# Designing a minibinder for a Dethiosulfatibacter amidohydrolase

The target is an amidohydrolase family protein from Dethiosulfatibacter aminovorans.

Target sequence: MDASIIFINGNIVTMDNGMIAEALAVENERILYVGDNSQAMKYLSVDTCVVNLKGKTITPVYNRTNPLGFIDDILREAAESNKDNRIYELLESMTLKASRDKKTGMIREGYLADIVVLDSNPLVLSFEMLESINLESVYIDGSLVYEATKREI

Starting minibinder: SKIVLAEVKLKVPDDGGDLVTLTLNAIEDDGEYFLEINYDGNTKVVGVPSIGEEEVEALVEIVKEFLEENGNSNVTKEQIRDLLRVLVREVKKQ

Backbone model:
């Protein structure tokens, strides 16, 4: 069908069996497609908002009530394990805790479009660099609910 | 002169259930720092020593009080704290 939003040129950390995608299409409140750019663009219509991620990272939202705590949640998860865990393993643990609903906590076709857009990829950073990552935007039910604007020069 | 260091916007439901935008601006003006809070056409400006982690808990109380005065008792201190923390991170990115 037609997408309401298409994200392209990204690093889509799906948390669905380790899949990393480059594009994501959203129809209203749900994920329509996750995969490559060319296939996602087939859902384009005149009303579609196209977002060029420019290599930025998308992750699932793990807490719909307090979605802005994404980085703090990772740090808390690491502290509870009392180890310098790989960030992916911390995200897997958070995914397991969130997956009770089966419609959230992953980026998968038919799931709710609850996503965080990050300015860099946490999976390629050292644990010490996590606090340097910023949330650029958050979508809940496919709707933009948070955005940050950089200082203009 | 006045510089907006960072701006964050969050859509929150008011007491009537309508989504309203809460905007926080971190401002520097001639070496002094301010938090500007915009909600539903109402504005509050708070002078602070810095836009940093040290200020977050005091600012949570100020933002919560401002929201309650302006028709929003639903936004929790946890949500406000999270918003302030992402603002602080945006400023540090500068």

All structures here are computer models, and the binding outcomes are predictions drawn from them, not measurements.

## The binder's first strand and second helix

The first design combined E7→Y, Q79→Y, L83→W and R89→N. On the binder's strand, E7 paired backbones with target T149. On its helix, Q79 hydrogen-bonded to the target's T65 backbone, L83 rested against L68 and Y146, and R89 touched I71 and formed a salt bridge with D72. The result was a much poorer predicted binder than the incumbent, the best design so far. It had no reliable pose, so no single mutation could be blamed.

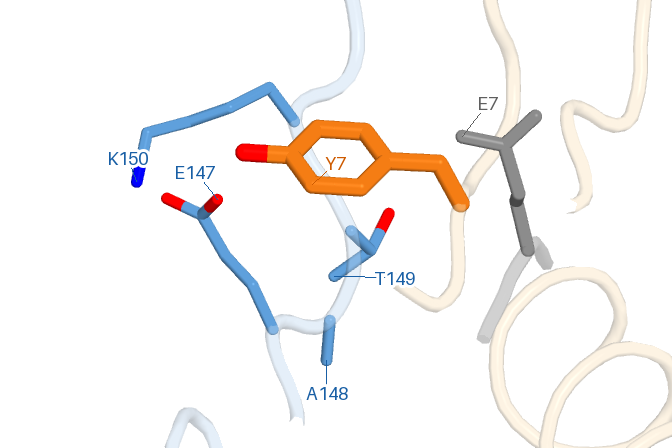
E7→Y near target E147 to K150, with the old side chain gray, the new one orange and target residues blue. These views use one predicted model apiece and draw its polar contacts as dashes; the description keeps to bonds found in a majority of the models.

Next came R89→A and E90→D. R89 bridged to target D72, while E90 lay against target N134 and A148, with a backbone hydrogen bond to N134. The pair was expected to hurt badly, and no dependable complex emerged. Alanine cannot form a salt bridge, which may have contributed.

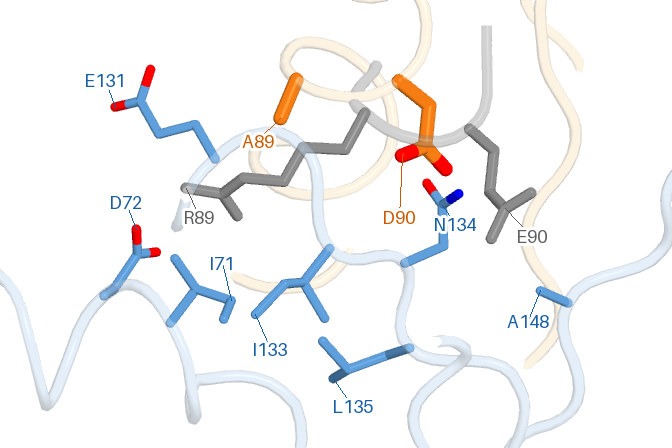
R89→A and E90→D with target I71, D72, N134 and A148.

L5→K replaced a leucine that grazed target R151, and D82→N neutralized an aspartate lying against target L68, near the like-charged D72. This was predicted to be strongly deleterious. The pose was uncertain, though lysine may have brought a new repulsion with R151.

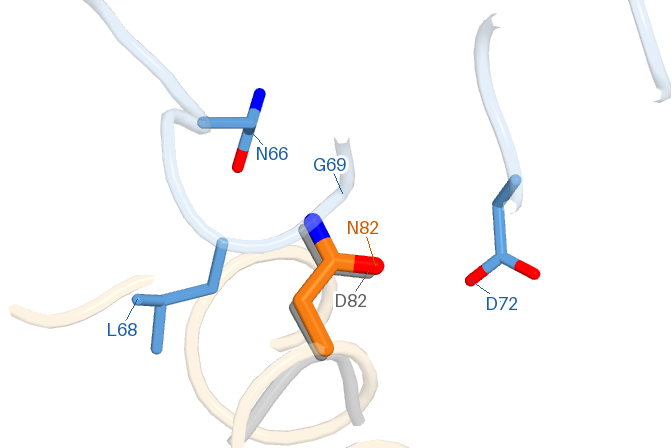
D82→N among target N66, L68, G69 and D72.

I3→Y, L5→Y, L10→K and E90→M followed. I3 had no lasting contact, L5 brushed target R151, L10 leaned on target L68, and E90 met target N134. The design was expected to be a far weaker binder and could not be placed reliably. A charge beside the nonpolar L68 was one plausible cost.

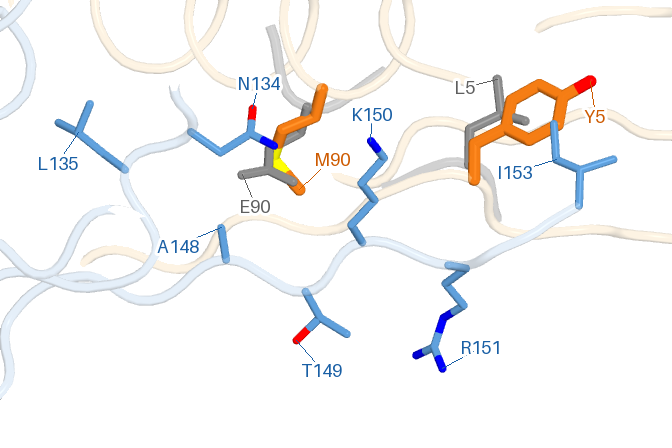
L5→Y and E90→M near target N134, A148 and R151.

V8→Y and K11→Y changed a valine nestled against target Y146 and A148 and a lysine paired with target V145. They were expected to hurt greatly. No convincing pose formed, perhaps because the rings crowded the strand pairing.

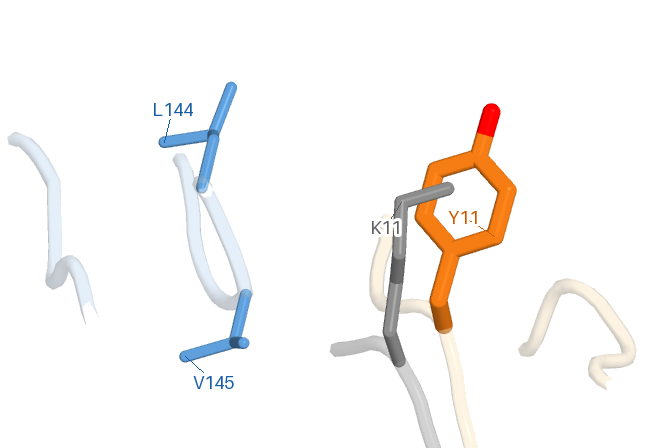
K11→Y beside target L144 and V145, with the variant overlaid on the incumbent's pose.

## Around the target's L68 and N134

Another design carried I3→V, L5→I, L10→G and T76→D. Of the original residues, L10 touched target L68 and L5 skimmed target R151, while I3 and T76 had no stable partner. It was a far poorer predicted binder, with no settled pose. Glycine removes a nonpolar side chain and tends to loosen strands, so it was a reasonable suspect.

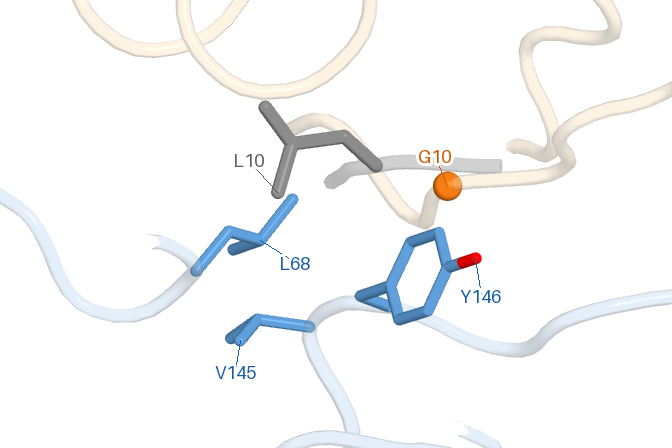
L10→G near target L68, V145 and Y146.

I3→L, L10→T, E90→I and K93→N altered the free I3, the contacts of L10 with target L68 and E90 with target N134, and a lysine that bridged to target D119 and lay against N134 and K150. The set was predicted to be highly deleterious. Without a trustworthy complex, the cause stayed open.

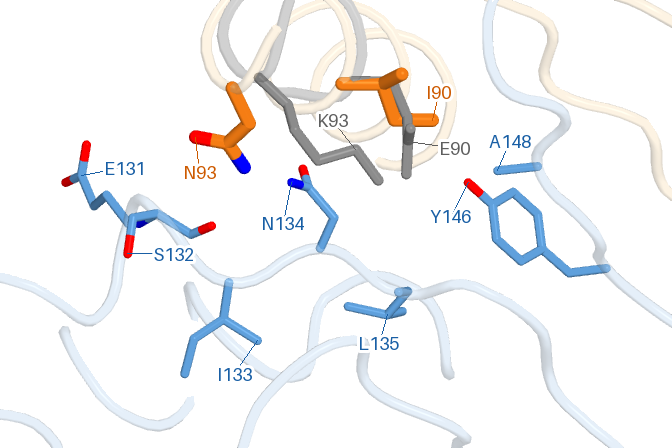
E90→I and K93→N around target N134, with the variant overlaid on the incumbent's pose.

I3→M and K9→R came with L10→F and R89→E. I3 was uninvolved, while K9, L10 and R89 engaged the target's E147 backbone, L68 and D72, respectively. A much weaker binder was expected, and its placement was unresolved. Glutamate at 89 may have turned attraction to D72 into repulsion.

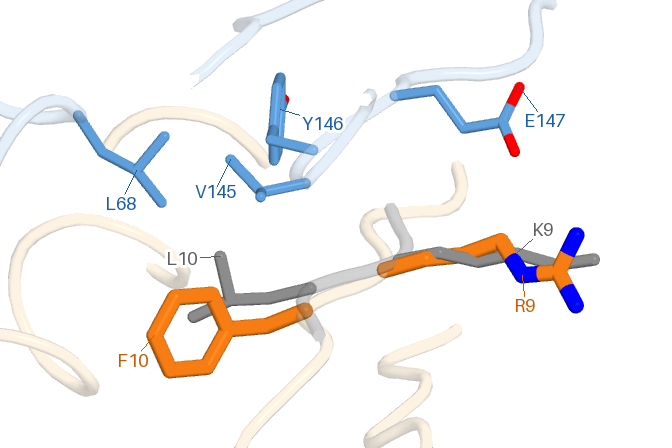
K9→R and L10→F near target L68 and E147, with the variant overlaid on the incumbent's pose.

V4→L, V8→E, R89→N and E90→Y were tried together. V4 only just reached target R151, V8 sat against target Y146 and A148, and R89 and E90 held target D72 and N134. These mutations were expected to hurt severely and gave no credible pose. Putting a charge in V8's nonpolar spot could have added to the loss of R89's salt bridge.

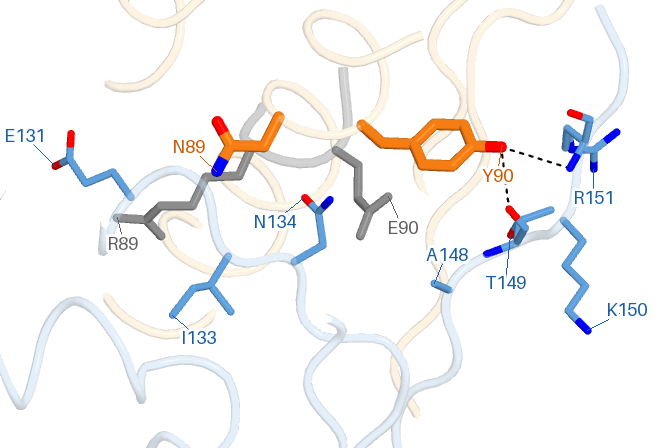
R89→N and E90→Y with target E131, N134 and A148.

## Along the target's strand and beside D72

K11→I replaced the residue paired with target V145, and R85→K swapped an arginine bridging to target D72. The design was a much poorer predicted binder, lacking a reliable pose. Both contacts remained chemically possible, so they did not explain the result.

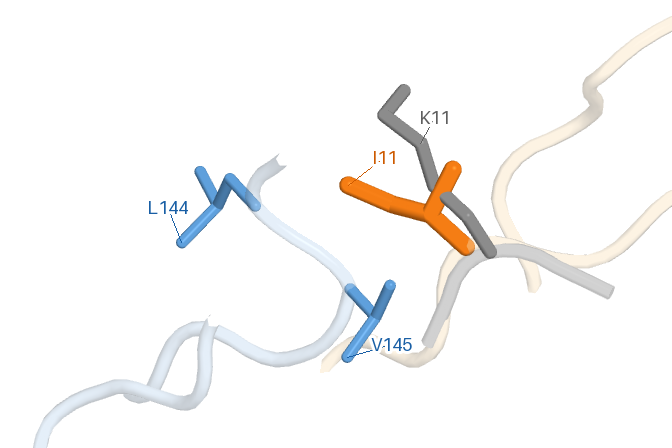
K11→I beside target L144 and V145.

L5→F and D82→S changed the light touch on target R151 and the acid near target L68 and D72. Together they were predicted to be strongly deleterious. F5 made a backbone hydrogen bond to R151, and S82 hydrogen-bonded to target N66 while still touching L68. However, E7 and K9 lost their pairing with target T149 and E147, and V8 left target A148. The disrupted strand probably outweighed the gains.

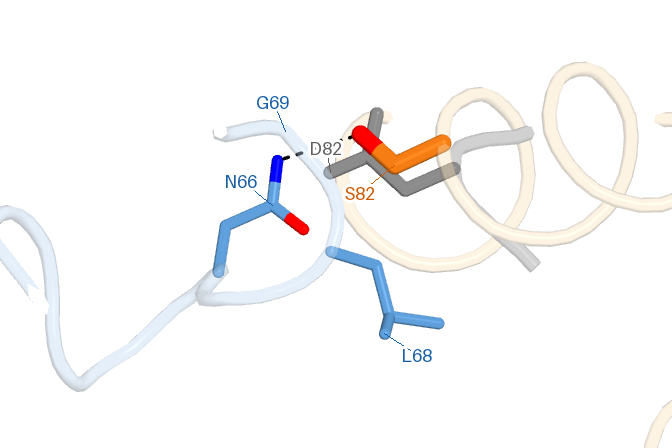
D82→S with target N66, L68 and G69.

E7→Y returned with K93→M, altering the partners of target T149 and D119. This was expected to be a far weaker binder. The model found no firm placement, and the lost salt bridge was only one possible cause.

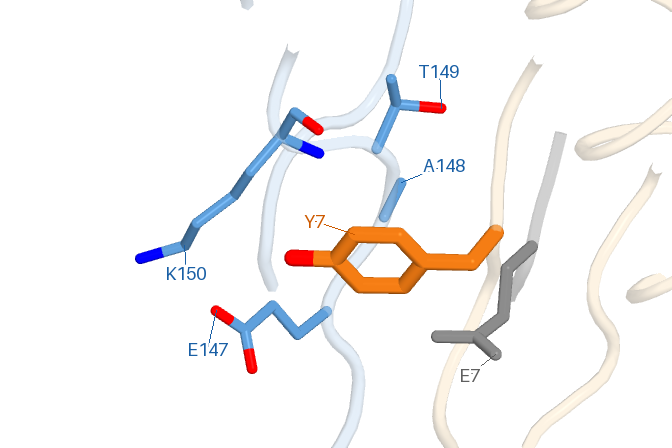
E7→Y alongside target E147 to K150.

E7→M and K9→E changed residues paired with the backbones of target T149 and E147. They were expected to hurt considerably. The pose was unclear, but the new glutamate may have repelled E147.

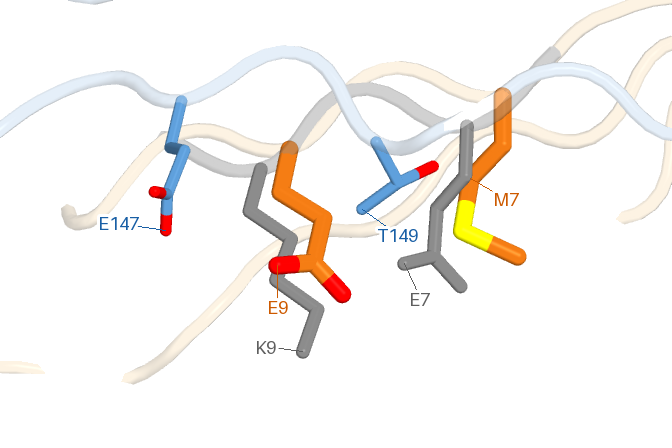
E7→M and K9→E opposite target T149 and E147.

L5→I, E7→K, K11→R and E90→P altered residues meeting target R151, T149, V145 and N134, respectively. The result was a far poorer predicted binder. I5, K7 and R11 all paired with the target's backbone, but P90 made no lasting contact and the binder shifted. It gained contacts with target K150, while L10 left target L68 and K93 lost target D119. Proline may have distorted the end of the helix.

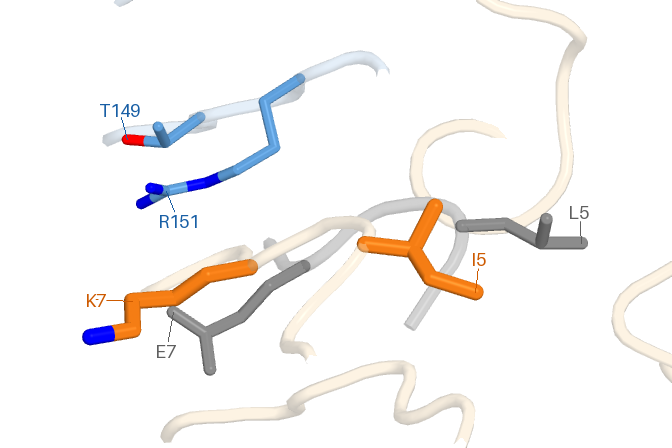
L5→I and E7→K facing target R151 and T149.

K9→T and K93→V removed the lysines paired with target E147 and bridged to target D119. The prediction was highly deleterious, with no dependable pose. Losing positive charge near these acids may have mattered.

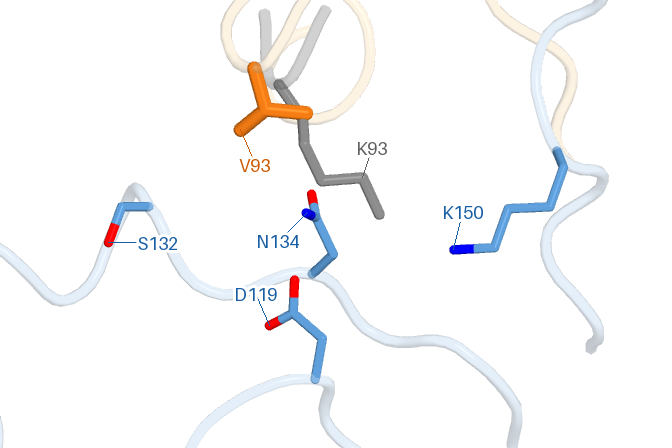
K93→V near target D119, S132, N134 and K150.

## The helix face and the target's R151

The next design combined N38→S, E78→D, V86→N and E90→A. N38 had no steady partner, E78 hydrogen-bonded to target N66, V86 lay against target L68 and Y146, and E90 met target N134 and A148. It was expected to be a stronger binder and became the incumbent, carrying all four mutations forward.

N86 hydrogen-bonded to the target's L68 backbone and touched L135, and A90 kept the backbone bond to N134. S38 and D78 made no lasting contact, and Q79 released target T65. Elsewhere, L5 paired with target R151 and R89 bonded to the target's E131 backbone. A polar anchor at 86 and a small residue at 90 may have seated the helix better, though neither was tested alone.

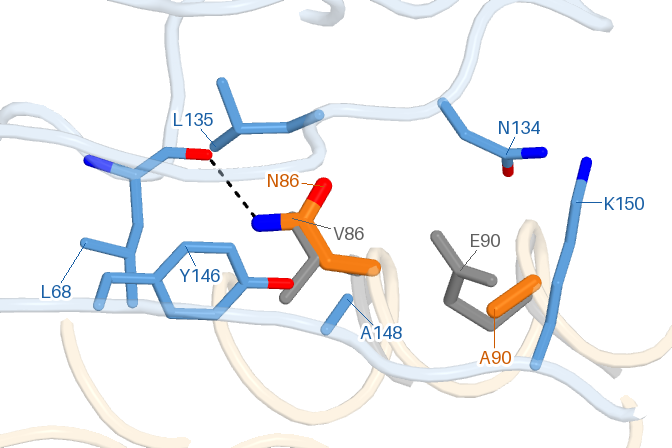
V86→N and E90→A among target L68, N134, L135, Y146 and A148.

L5→W, A6→E, E7→W and K11→W then reworked the strand. L5, E7 and K11 paired with target R151, T149 and V145, K11 also bonded to the target's L144 backbone, and A6 touched target K150. The changes were expected to hurt greatly. W5 and W7 rested against K150 and target Y146 without their backbone bonds, and W11 lost contact. E6 took over pairing with T149 and bridged to R151, suggesting that the bulky rings had pushed the strand out of register.

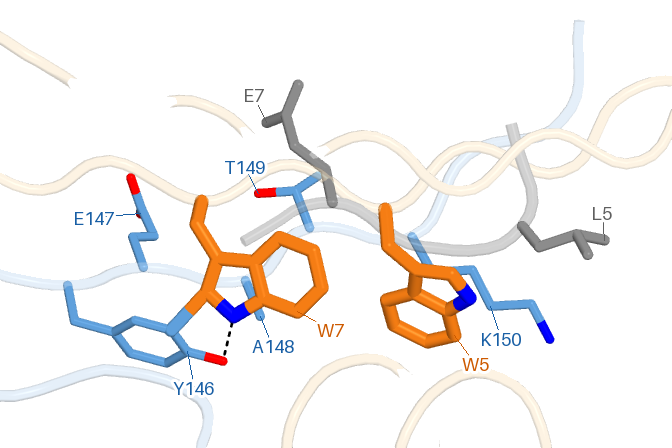
L5→W and E7→W along target Y146 to K150, with the old binder overlaid on the new pose.

L5→D and D82→S were also made on the incumbent, where L5 paired with target R151 and D82 touched target L68 and G69, close to D72. They were predicted to be beneficial, and both were kept. D5 retained the backbone pairing and added a salt bridge to R151. S82 hydrogen-bonded to target N66, and Q79 regained target T65, although L10 lost a contact with target Y146.

Complementing R151 and removing an acid near D72 probably both suited the target. Yet D82→S had also appeared in a much poorer predicted binder, with F5 and the original helix, so its value may depend on context.

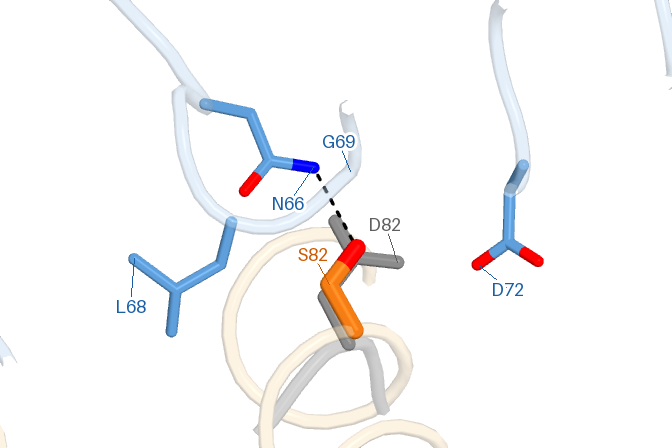
D82→S beside target N66, L68, G69 and D72.

## What this target wants

That design was the best overall. Carrying L5→D, N38→S, E78→D, D82→S, V86→N and E90→A, it was a far better predicted binder than the start, with a confidently modelled interface.

Final minibinder: SKIVDAEVKLKVPDDGGDLVTLTLNAIEDDGEYFLEISYDGNTKVVGVPSIGEEEVEALVEIVKEFLEENGNSNVTKDQIRSLLRNLVRAVKKQ

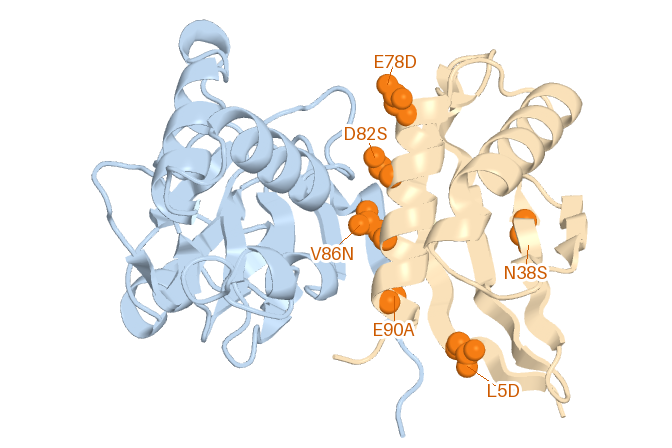
The whole final complex, with the target pale blue, the binder pale orange and side chains that differ from the start as orange spheres.

The predictions favor a binder strand whose positions 5, 7, 9 and 11 pair in register with target R151, T149, E147 and V145, with an acid at 5 to complement R151. They favor moderate nonpolar side chains at binder positions 8, 10 and 83, covering target L68, Y146 and A148.

On the helix, they favor neutral hydrogen-bonding residues at 79, 82 and 86, facing the target's T65 to L68 loop, and alanine at 90. Arginines at 85 and 89 meet target D72, with R89 also reaching target E131.

They disfavor aromatic residues along the paired strand, proline at 90, and replacing L10, R89 or K93. Since every design changed several residues, these preferences rest on combinations of mutations.